# Nanobody variants against a DEAD/DEAH box helicase

The target was a DEAD/DEAH box helicase from Enterobacteriaceae: MNQRRKVITYVDAICGSGKSTTLQHYIKSSLLTNSEAIPPRFLLVMPTHELCGQVREELEQRRRVKSYHVDTETEAVNLLISTLEYDFQHSVIICTHQCFIHYCYRAALETELQNLLRNFSIFVDE

The starting nanobody, numbered sequentially along its chain, was: QVQLVESGGGLVQAGGSLRLSCAVSGRTVSTLIMGWFRQAPGKEREFVAGISRYADITYVADSAKGRFTISRDNAKNSVYLQMDSLKPEDTALYYCAANTRFRRGPPTEPSDYDYWGQGTQVTVSS

Predicted starting complex, target first:
Amino acid sequence: MNQRRKVITYVDAICGSGKSTTLQHYIKSSLLTNSEAIPPRFLLVMPTHELCGQVREELEQRRRVKSYHVDTETEAVNLLISTLEYDFQHSVIICTHQCFIHYCYRAALETELQNLLRNFSIFVDE
Amino acid sequence: QVQLVESGGGLVQAGGSLRLSCAVSGRTVSTLIMGWFRQAPGKEREFVAGISRYADITYVADSAKGRFTISRDNAKNSVYLQMDSLKPEDTALYYCAANTRFRRGPPTEPSDYDYWGQGTQVTVSS
Repeated sequence: MNQRRKVITYVDAICGSGKSTTLQHYIKSSLLTNSEAIPPRFLLVMPTHELCGQVREELEQRRRVKSYHVDTETEAVNLLISTLEYDFQHSVIICTHQCFIHYCYRAALETELQNLLRNFSIFVDE
Repeated sequence: QVQLVESGGGLVQAGGSLRLSCAVSGRTVSTLIMGWFRQAPGKEREFVAGISRYADITYVADSAKGRFTISRDNAKNSVYLQMDSLKPEDTALYYCAANTRFRRGPPTEPSDYDYWGQGTQVTVSS
């Protein structure tokens, strides 16, 4: 394989604990088997702040995966931008649908923002 | 159009502290990725610390981790480098740098920055 590609992966699955557990296991396995100099990074898009927090806790406590939840009502898009661009301490970034939708509207106007996602695998949980 | 002016350098004994300042004009500092670099005689310019736009997400080079802290004061449109537990090997010309564009990956190379100050000398005596 001789090209890098932007990867946007959507997960449209029926509600249930098996889906979240499978995704978390996939993330952990990808991090454990990574042989590249630049580790894989993940953006998880969840319906609510409550679920974002729950997934963050599970990744940290049960999987030992460093993860960050964009947990703010004010200027959430700016915090997401800053985190995508500059937070290299967390393998997983987690935000709500609302935050991600607003990011996308802004990226349609400021197309350079789309470059921030090039190295992320993006999972949207409905 | 961005201008950067460093200050606060000087002579200090090993184990001492200095605080460097970088005054930013031409643009609001919170919209810039800011960084500090240093260059010892005969060596290449090396990254010391950086701070994200918008939020205060920071990254500090391994050689300075635990000793140096970067911060931003939006009211004064300035960035600071607090240097504690200084060592003779910290002796260098210190530069403030700014990046106006969105980038992927850690902005730890001089080529990642568009604007530069003229530098302030830090000399640590043994």

All structures here were modeled, so every effect on binding is a prediction, not a measurement.

## 1. F102R and R104S

Predicted binding was weaker with F102R and R104S, both in CDR3. F102 had rested on the target's hydrophobic I81, L113 and L116, while R104 lay against target N115 and the like-charged R118. The variant could not be placed confidently. Putting a charge on that greasy patch may have outweighed any relief of repulsion, and the starting design remained the template.

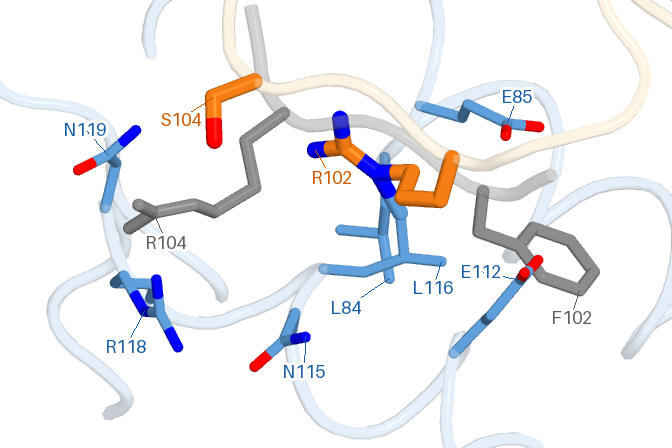
F102R and R104S near target E112, N115, L116 and R118, with old side chains in gray, new ones in orange and target residues in blue. These views use one predicted model apiece and draw its polar contacts as dashes; only those that persist from model to model count as bonds in the text.

## 2. Y54R and R103N

Combining Y54R in CDR2 with R103N in CDR3 lowered predicted affinity. Y54 had packed against target N78 and I81 and hydrogen-bonded to target R106, and R103 had bonded through its backbone to target E85. No reliable pose emerged, but an arginine at 54 would plausibly repel the target arginine that tyrosine had engaged.

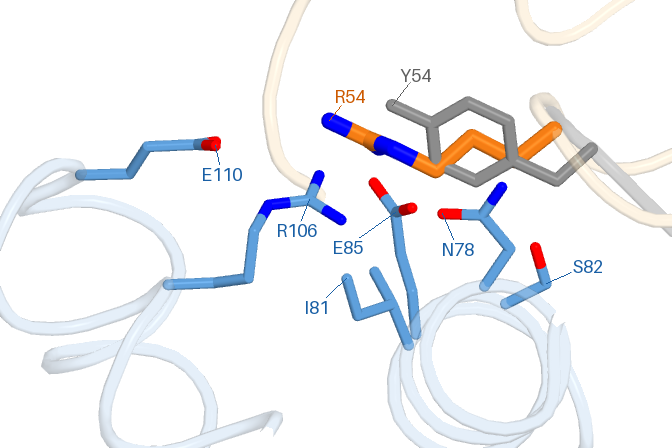
Y54R beside target N78, I81 and R106.

## 3. Y54F and P106V

Y54F with P106V in CDR3 gave much weaker predicted binding and an uncertain pose. Phenylalanine kept the ring but lacked the hydroxyl for bonding to target R106. Valine replaced a proline that had leaned on target F88. Either change could have been responsible.

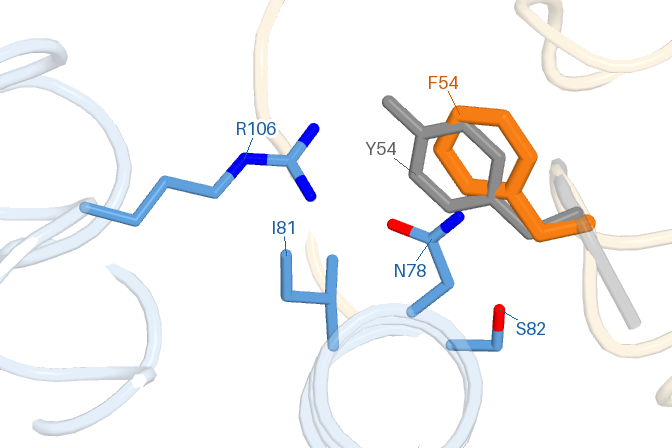
Y54F near target N78, I81 and R106, with the variant laid onto the template's pose.

## 4. I33V and F102Y

Predicted affinity rose with I33V in CDR1 and F102Y. Y102 kept the packing on target I81, L113 and L116, added E112, and hydrogen-bonded to E110. Tyrosine seemed well suited to a hydrophobic patch with an acidic rim, though the mutations were not tested separately. The shorter V33 drew back from target E85 and Y86, and binder I57 lost its packing on target D87. This variant became the template.

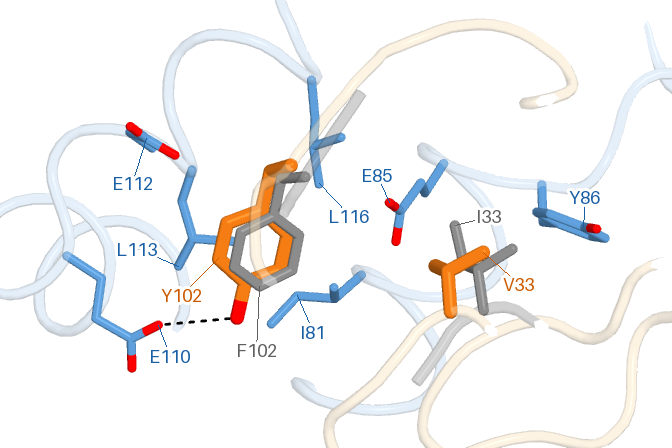
F102Y and I33V with target I81, E85, Y86, E110, L113 and L116.

## 5. I51Q and P107I

I51Q in CDR2 plus P107I in CDR3 sharply reduced predicted affinity. Both original residues had met target Y86, I51 through a backbone hydrogen bond and P107 by packing. The model found no convincing placement. Position 51 usually faces a nanobody's core, so a polar glutamine might have unsettled the loop's base.

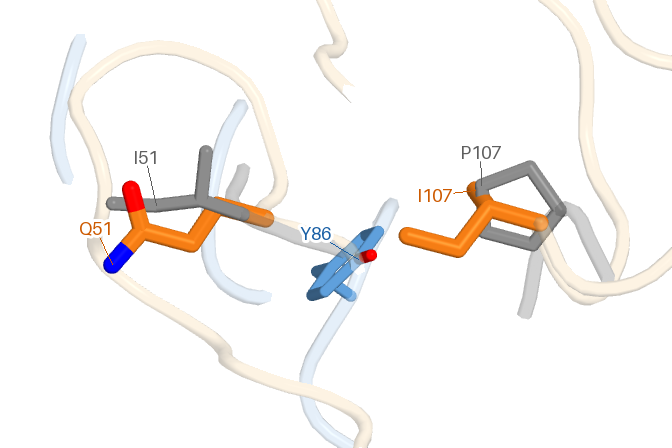
P107I and I51Q around target Y86, with the variant superposed on the template's pose.

## 6. I57R and R104G

For I57R in CDR2 with R104G, predicted binding was far weaker. I57 had packed on target S82 and Y86, and in this template R104 lay against target R41, N119 and F120. The pose was unresolved, but arginine may have fitted poorly at 57, and glycine left no side chain to pack at 104.

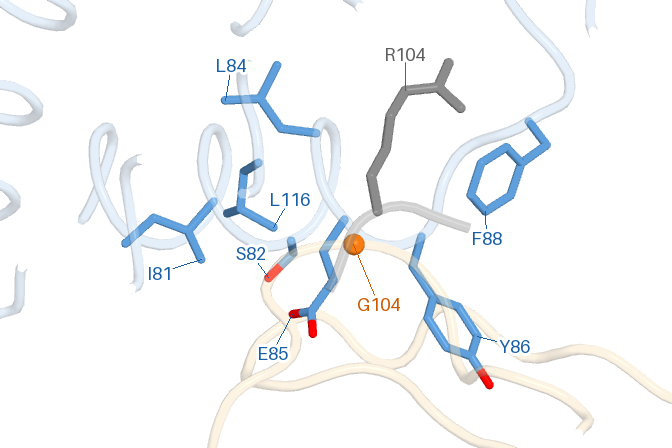
R104G near target L84, E85, F88 and L116, with the variant placed on the template's pose.

## 7. G105P and P106V

A large drop in predicted affinity followed G105P and P106V in CDR3. G105 had only grazed target E85 and F88, while P106 packed on F88. No trustworthy complex was obtained. Glycine allows backbone angles that proline cannot adopt, so the loop may have changed shape, although P106V had also appeared in an earlier large loss.

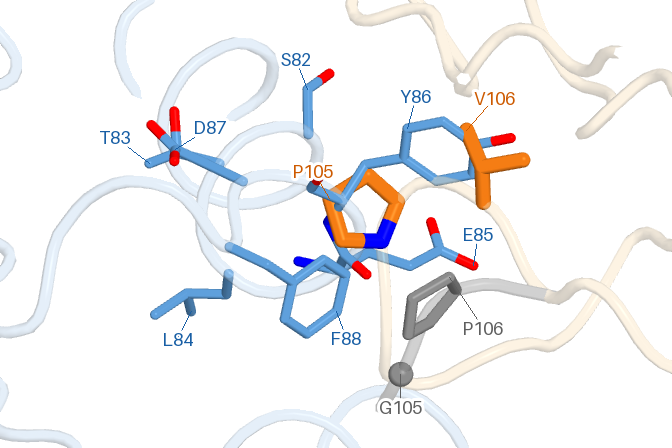
G105P and P106V beside target E85, Y86 and F88, with the variant overlaid on the template's pose.

## 8. G50R and I51V

The CDR2 pair G50R and I51V made predicted binding much weaker. G50 had sat at the edge of target Y86, to which the I51 backbone was hydrogen-bonded. The variant's position was uncertain, but a long arginine in place of glycine could have crowded the space around that tyrosine.

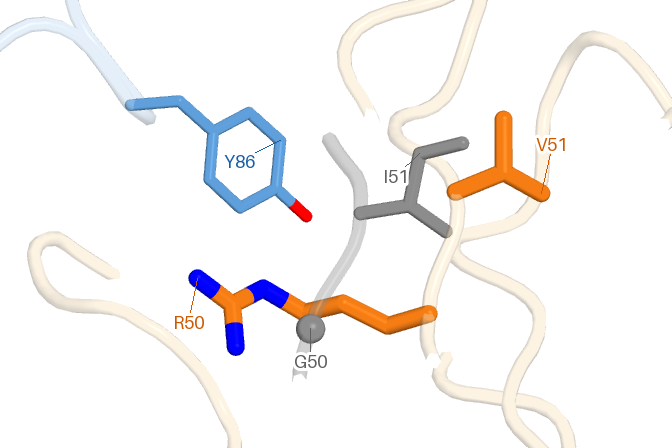
G50R and I51V next to target Y86.

## 9. G50T and G105S

With G50T and G105S, predicted affinity was lower. T50 packed on and hydrogen-bonded to target Y86, which glycine had only brushed, and binder V33 and Y59 also gained contacts there. S105 remained as peripheral to target E85 and F88 as G105 had been. The contacts did not explain the loss, though replacing either glycine might have strained the backbone.

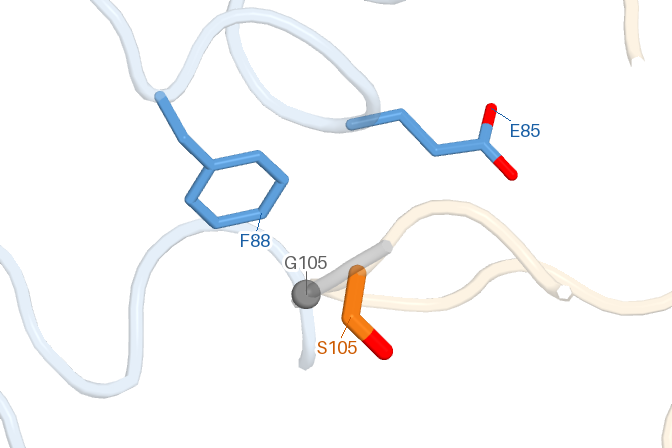
G105S near target E85 and F88.

## 10. Y54Q and Y59E

Predicted binding fell steeply when Y54Q was paired with Y59E, just past CDR2, and the model settled on no pose. Glutamine could still form hydrogen bonds but had no ring to lay on target N78 and I81. Y59 had only skimmed target Y86, but glutamate there would bring negative charge toward a stretch containing target E85 and D87.

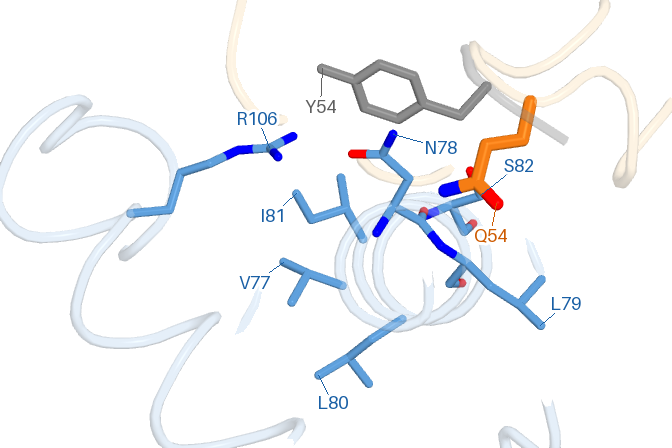
Y54Q near target N78, I81 and R106, with the variant laid onto the template's pose.

## 11. I57V and P106A

I57V and P106A together weakened predicted binding. V57 still packed on target S82 and Y86, but A106 hardly reached target F88, where proline had rested. Binder V33 gained packing on Y86. Reduced coverage of F88 was a plausible cause, though I57V may have contributed.

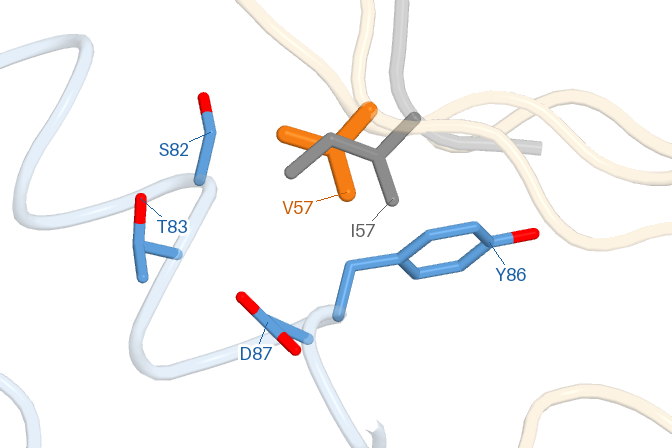
I57V among target S82, T83, Y86 and D87.

## 12. P106R and P107K

Replacing both CDR3 prolines through P106R and P107K gave much stronger predicted binding. Binder R106 kept the packing on target F88 and added a backbone hydrogen bond to Y86. K107 still packed on Y86 and now formed a salt bridge with target E85. Elsewhere, V33 packed on target Y86, I57 regained target D87, and Y59 bonded to the Y86 backbone.

Both new side chains offered a hydrocarbon stem for the aromatic rings and a positive tip suited to this acidic stretch. Removing proline also freed backbone NH groups. These features probably helped, although neither mutation was isolated. This variant became the template.

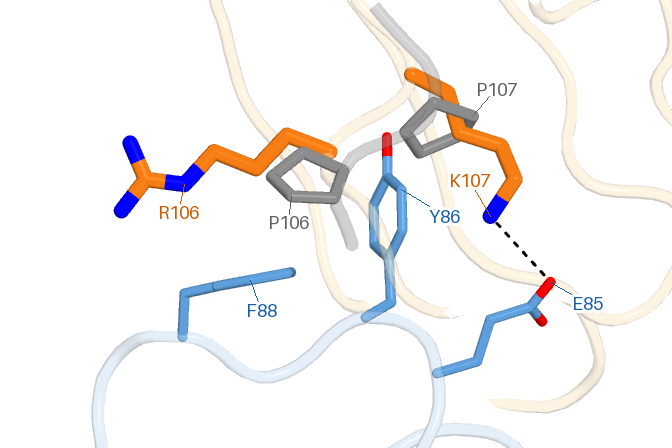
P106R and P107K against target E85, Y86 and F88.

## 13. Y102K and R103I

Predicted affinity was far lower with Y102K and R103I. K102 only grazed target E85, giving up tyrosine's hydrophobic packing and its bonds to E110 and E112. I103 packed on target E85, E112 and L116 but lost the backbone bond to E85. Binder Y59 also lost its hold on target Y86 and F88. As with F102R, a flexible cation seemed a poor substitute for the ring.

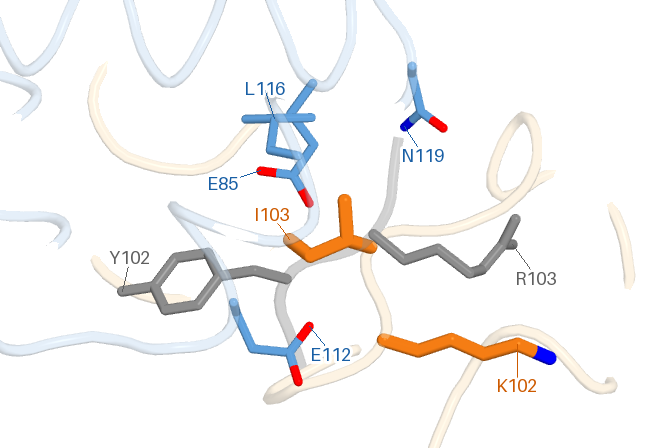
Y102K and R103I near target E85, E112 and L116, with the old binder laid onto the new pose.

## 14. R104L and K107P

R104L with the reversion K107P reduced predicted affinity. In this template, R104 had hydrogen-bonded to the backbone of target T83, L84 and D87 while packing on E85, F88, N119 and F120. Leucine could not make those bonds and shifted to target N115, L116 and R118. P107 packed on target Y86 and F88 but lacked the E85 salt bridge.

Binder G50 and I51 gained backbone bonds to target Y86, while Y59 and R103 lost hydrogen bonds. The new contacts apparently did not make up for the lost polar ones.

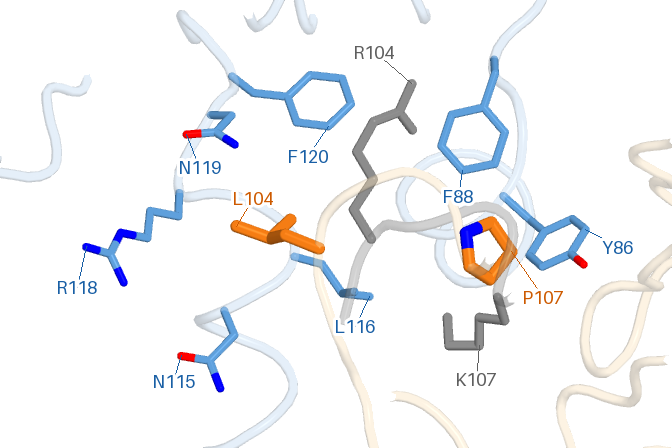
R104L and K107P with target Y86, F88, N115, L116 and R118.

## 15. Y54N and R104E

Y54N and R104E left predicted binding much weaker. N54 kept target N78 but lost I81 and the bond to target R106. E104 turned the like-charge pairing with target R41 into a salt bridge and bonded to N119, yet gave up arginine's bonds to the target backbone. Binder I57 and Y59 also lost contacts. Those backbone bonds may have mattered more than charge matching, but Y54N confounded the comparison.

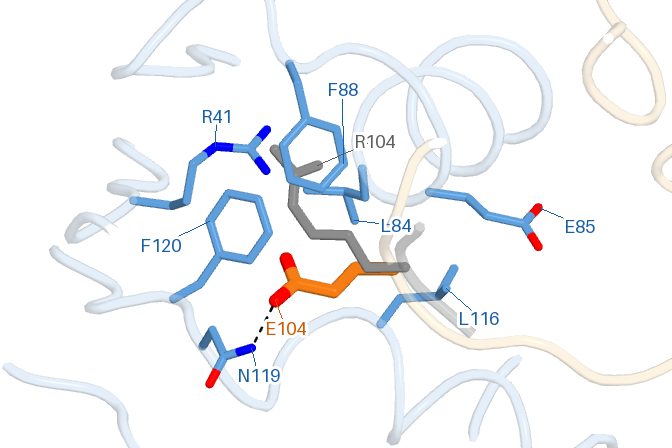
R104E among target R41, L84, F88 and N119.

## 16. Y59F and N99L

Predicted affinity declined with Y59F and the CDR3 mutation N99L. Y59 had packed on target Y86 and F88 and hydrogen-bonded to their backbone, whereas F59 only brushed Y86. L99 lost asparagine's marginal contact with target E85, and binder V33 slipped off Y86. The hydroxyl at 59 had probably held the ring in place.

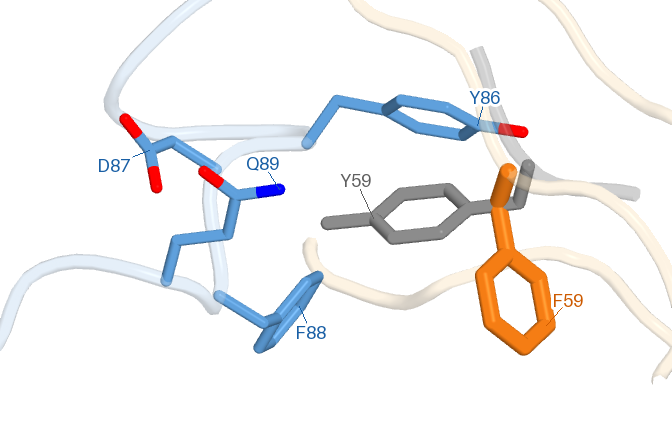
Y59F beside target Y86, D87 and F88.

## 17. S52W and Y102H

S52W in CDR2 with Y102H produced far weaker predicted binding. W52 extended serine's contact with target Y86 to S82 and T83, but binder A55 and I57 lost their contacts with S82, and Y54 lost its bond to target R106. The bulky indole may have displaced its neighbors. H102 kept target I81, L113 and the backbone bond to E112, but lost L116 and bonded to E85 instead of E110.

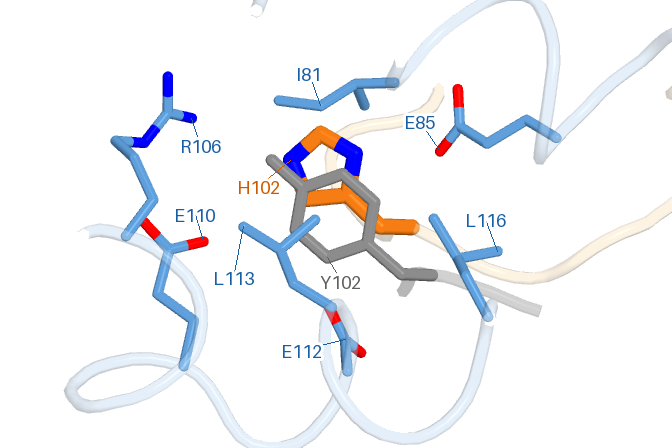
Y102H among target I81, E85, E110, L113 and L116.

## What this target wants from a binder

Variant 12 was the best overall, carrying I33V, F102Y, P106R and P107K, with a confidently modeled interface and much higher predicted affinity than the start: QVQLVESGGGLVQAGGSLRLSCAVSGRTVSTLVMGWFRQAPGKEREFVAGISRYADITYVADSAKGRFTISRDNAKNSVYLQMDSLKPEDTALYYCAANTRYRRGRKTEPSDYDYWGQGTQVTVSS

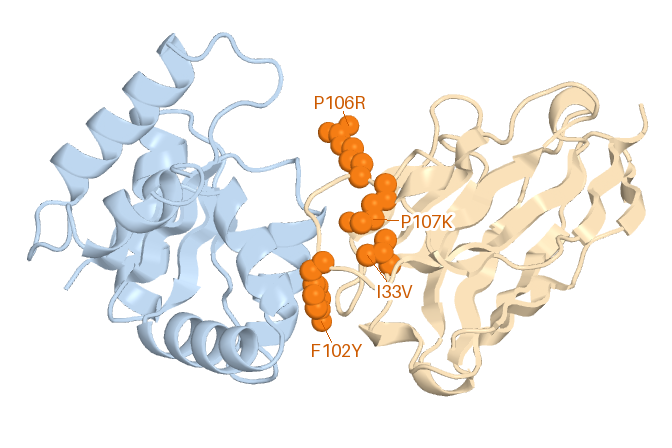
The final complex, with the target in pale blue, the binder in pale orange and side chains that differ from the start as orange spheres.

The predictions favored a binder that surrounded target E85, Y86 and F88. Long, basic side chains at binder 106 and 107 suited this stretch, with K107 joining R53 in pairing with E85. Around Y86 they favored compact V33 and S52, hydrophobic I57, and Y59 with its hydroxyl available to the target backbone. Arginine was preferred at 104, where it bonded to the target backbone despite nearby R41.

Tyrosine was also favored at 102, covering target I81, L113 and L116 while reaching E110, and at 54, covering target N78 and I81 while bonding to target R106. Both sites appeared to need a ring with a polar tip.

The predictions argued against a cation or smaller ring at 102, bulk at 52, valine or alanine at 106, and replacing Y54, R104, G50 or G105. Since every variant carried paired mutations, these preferences remain inferences, and extra contacts or a new salt bridge did not guarantee stronger predicted binding.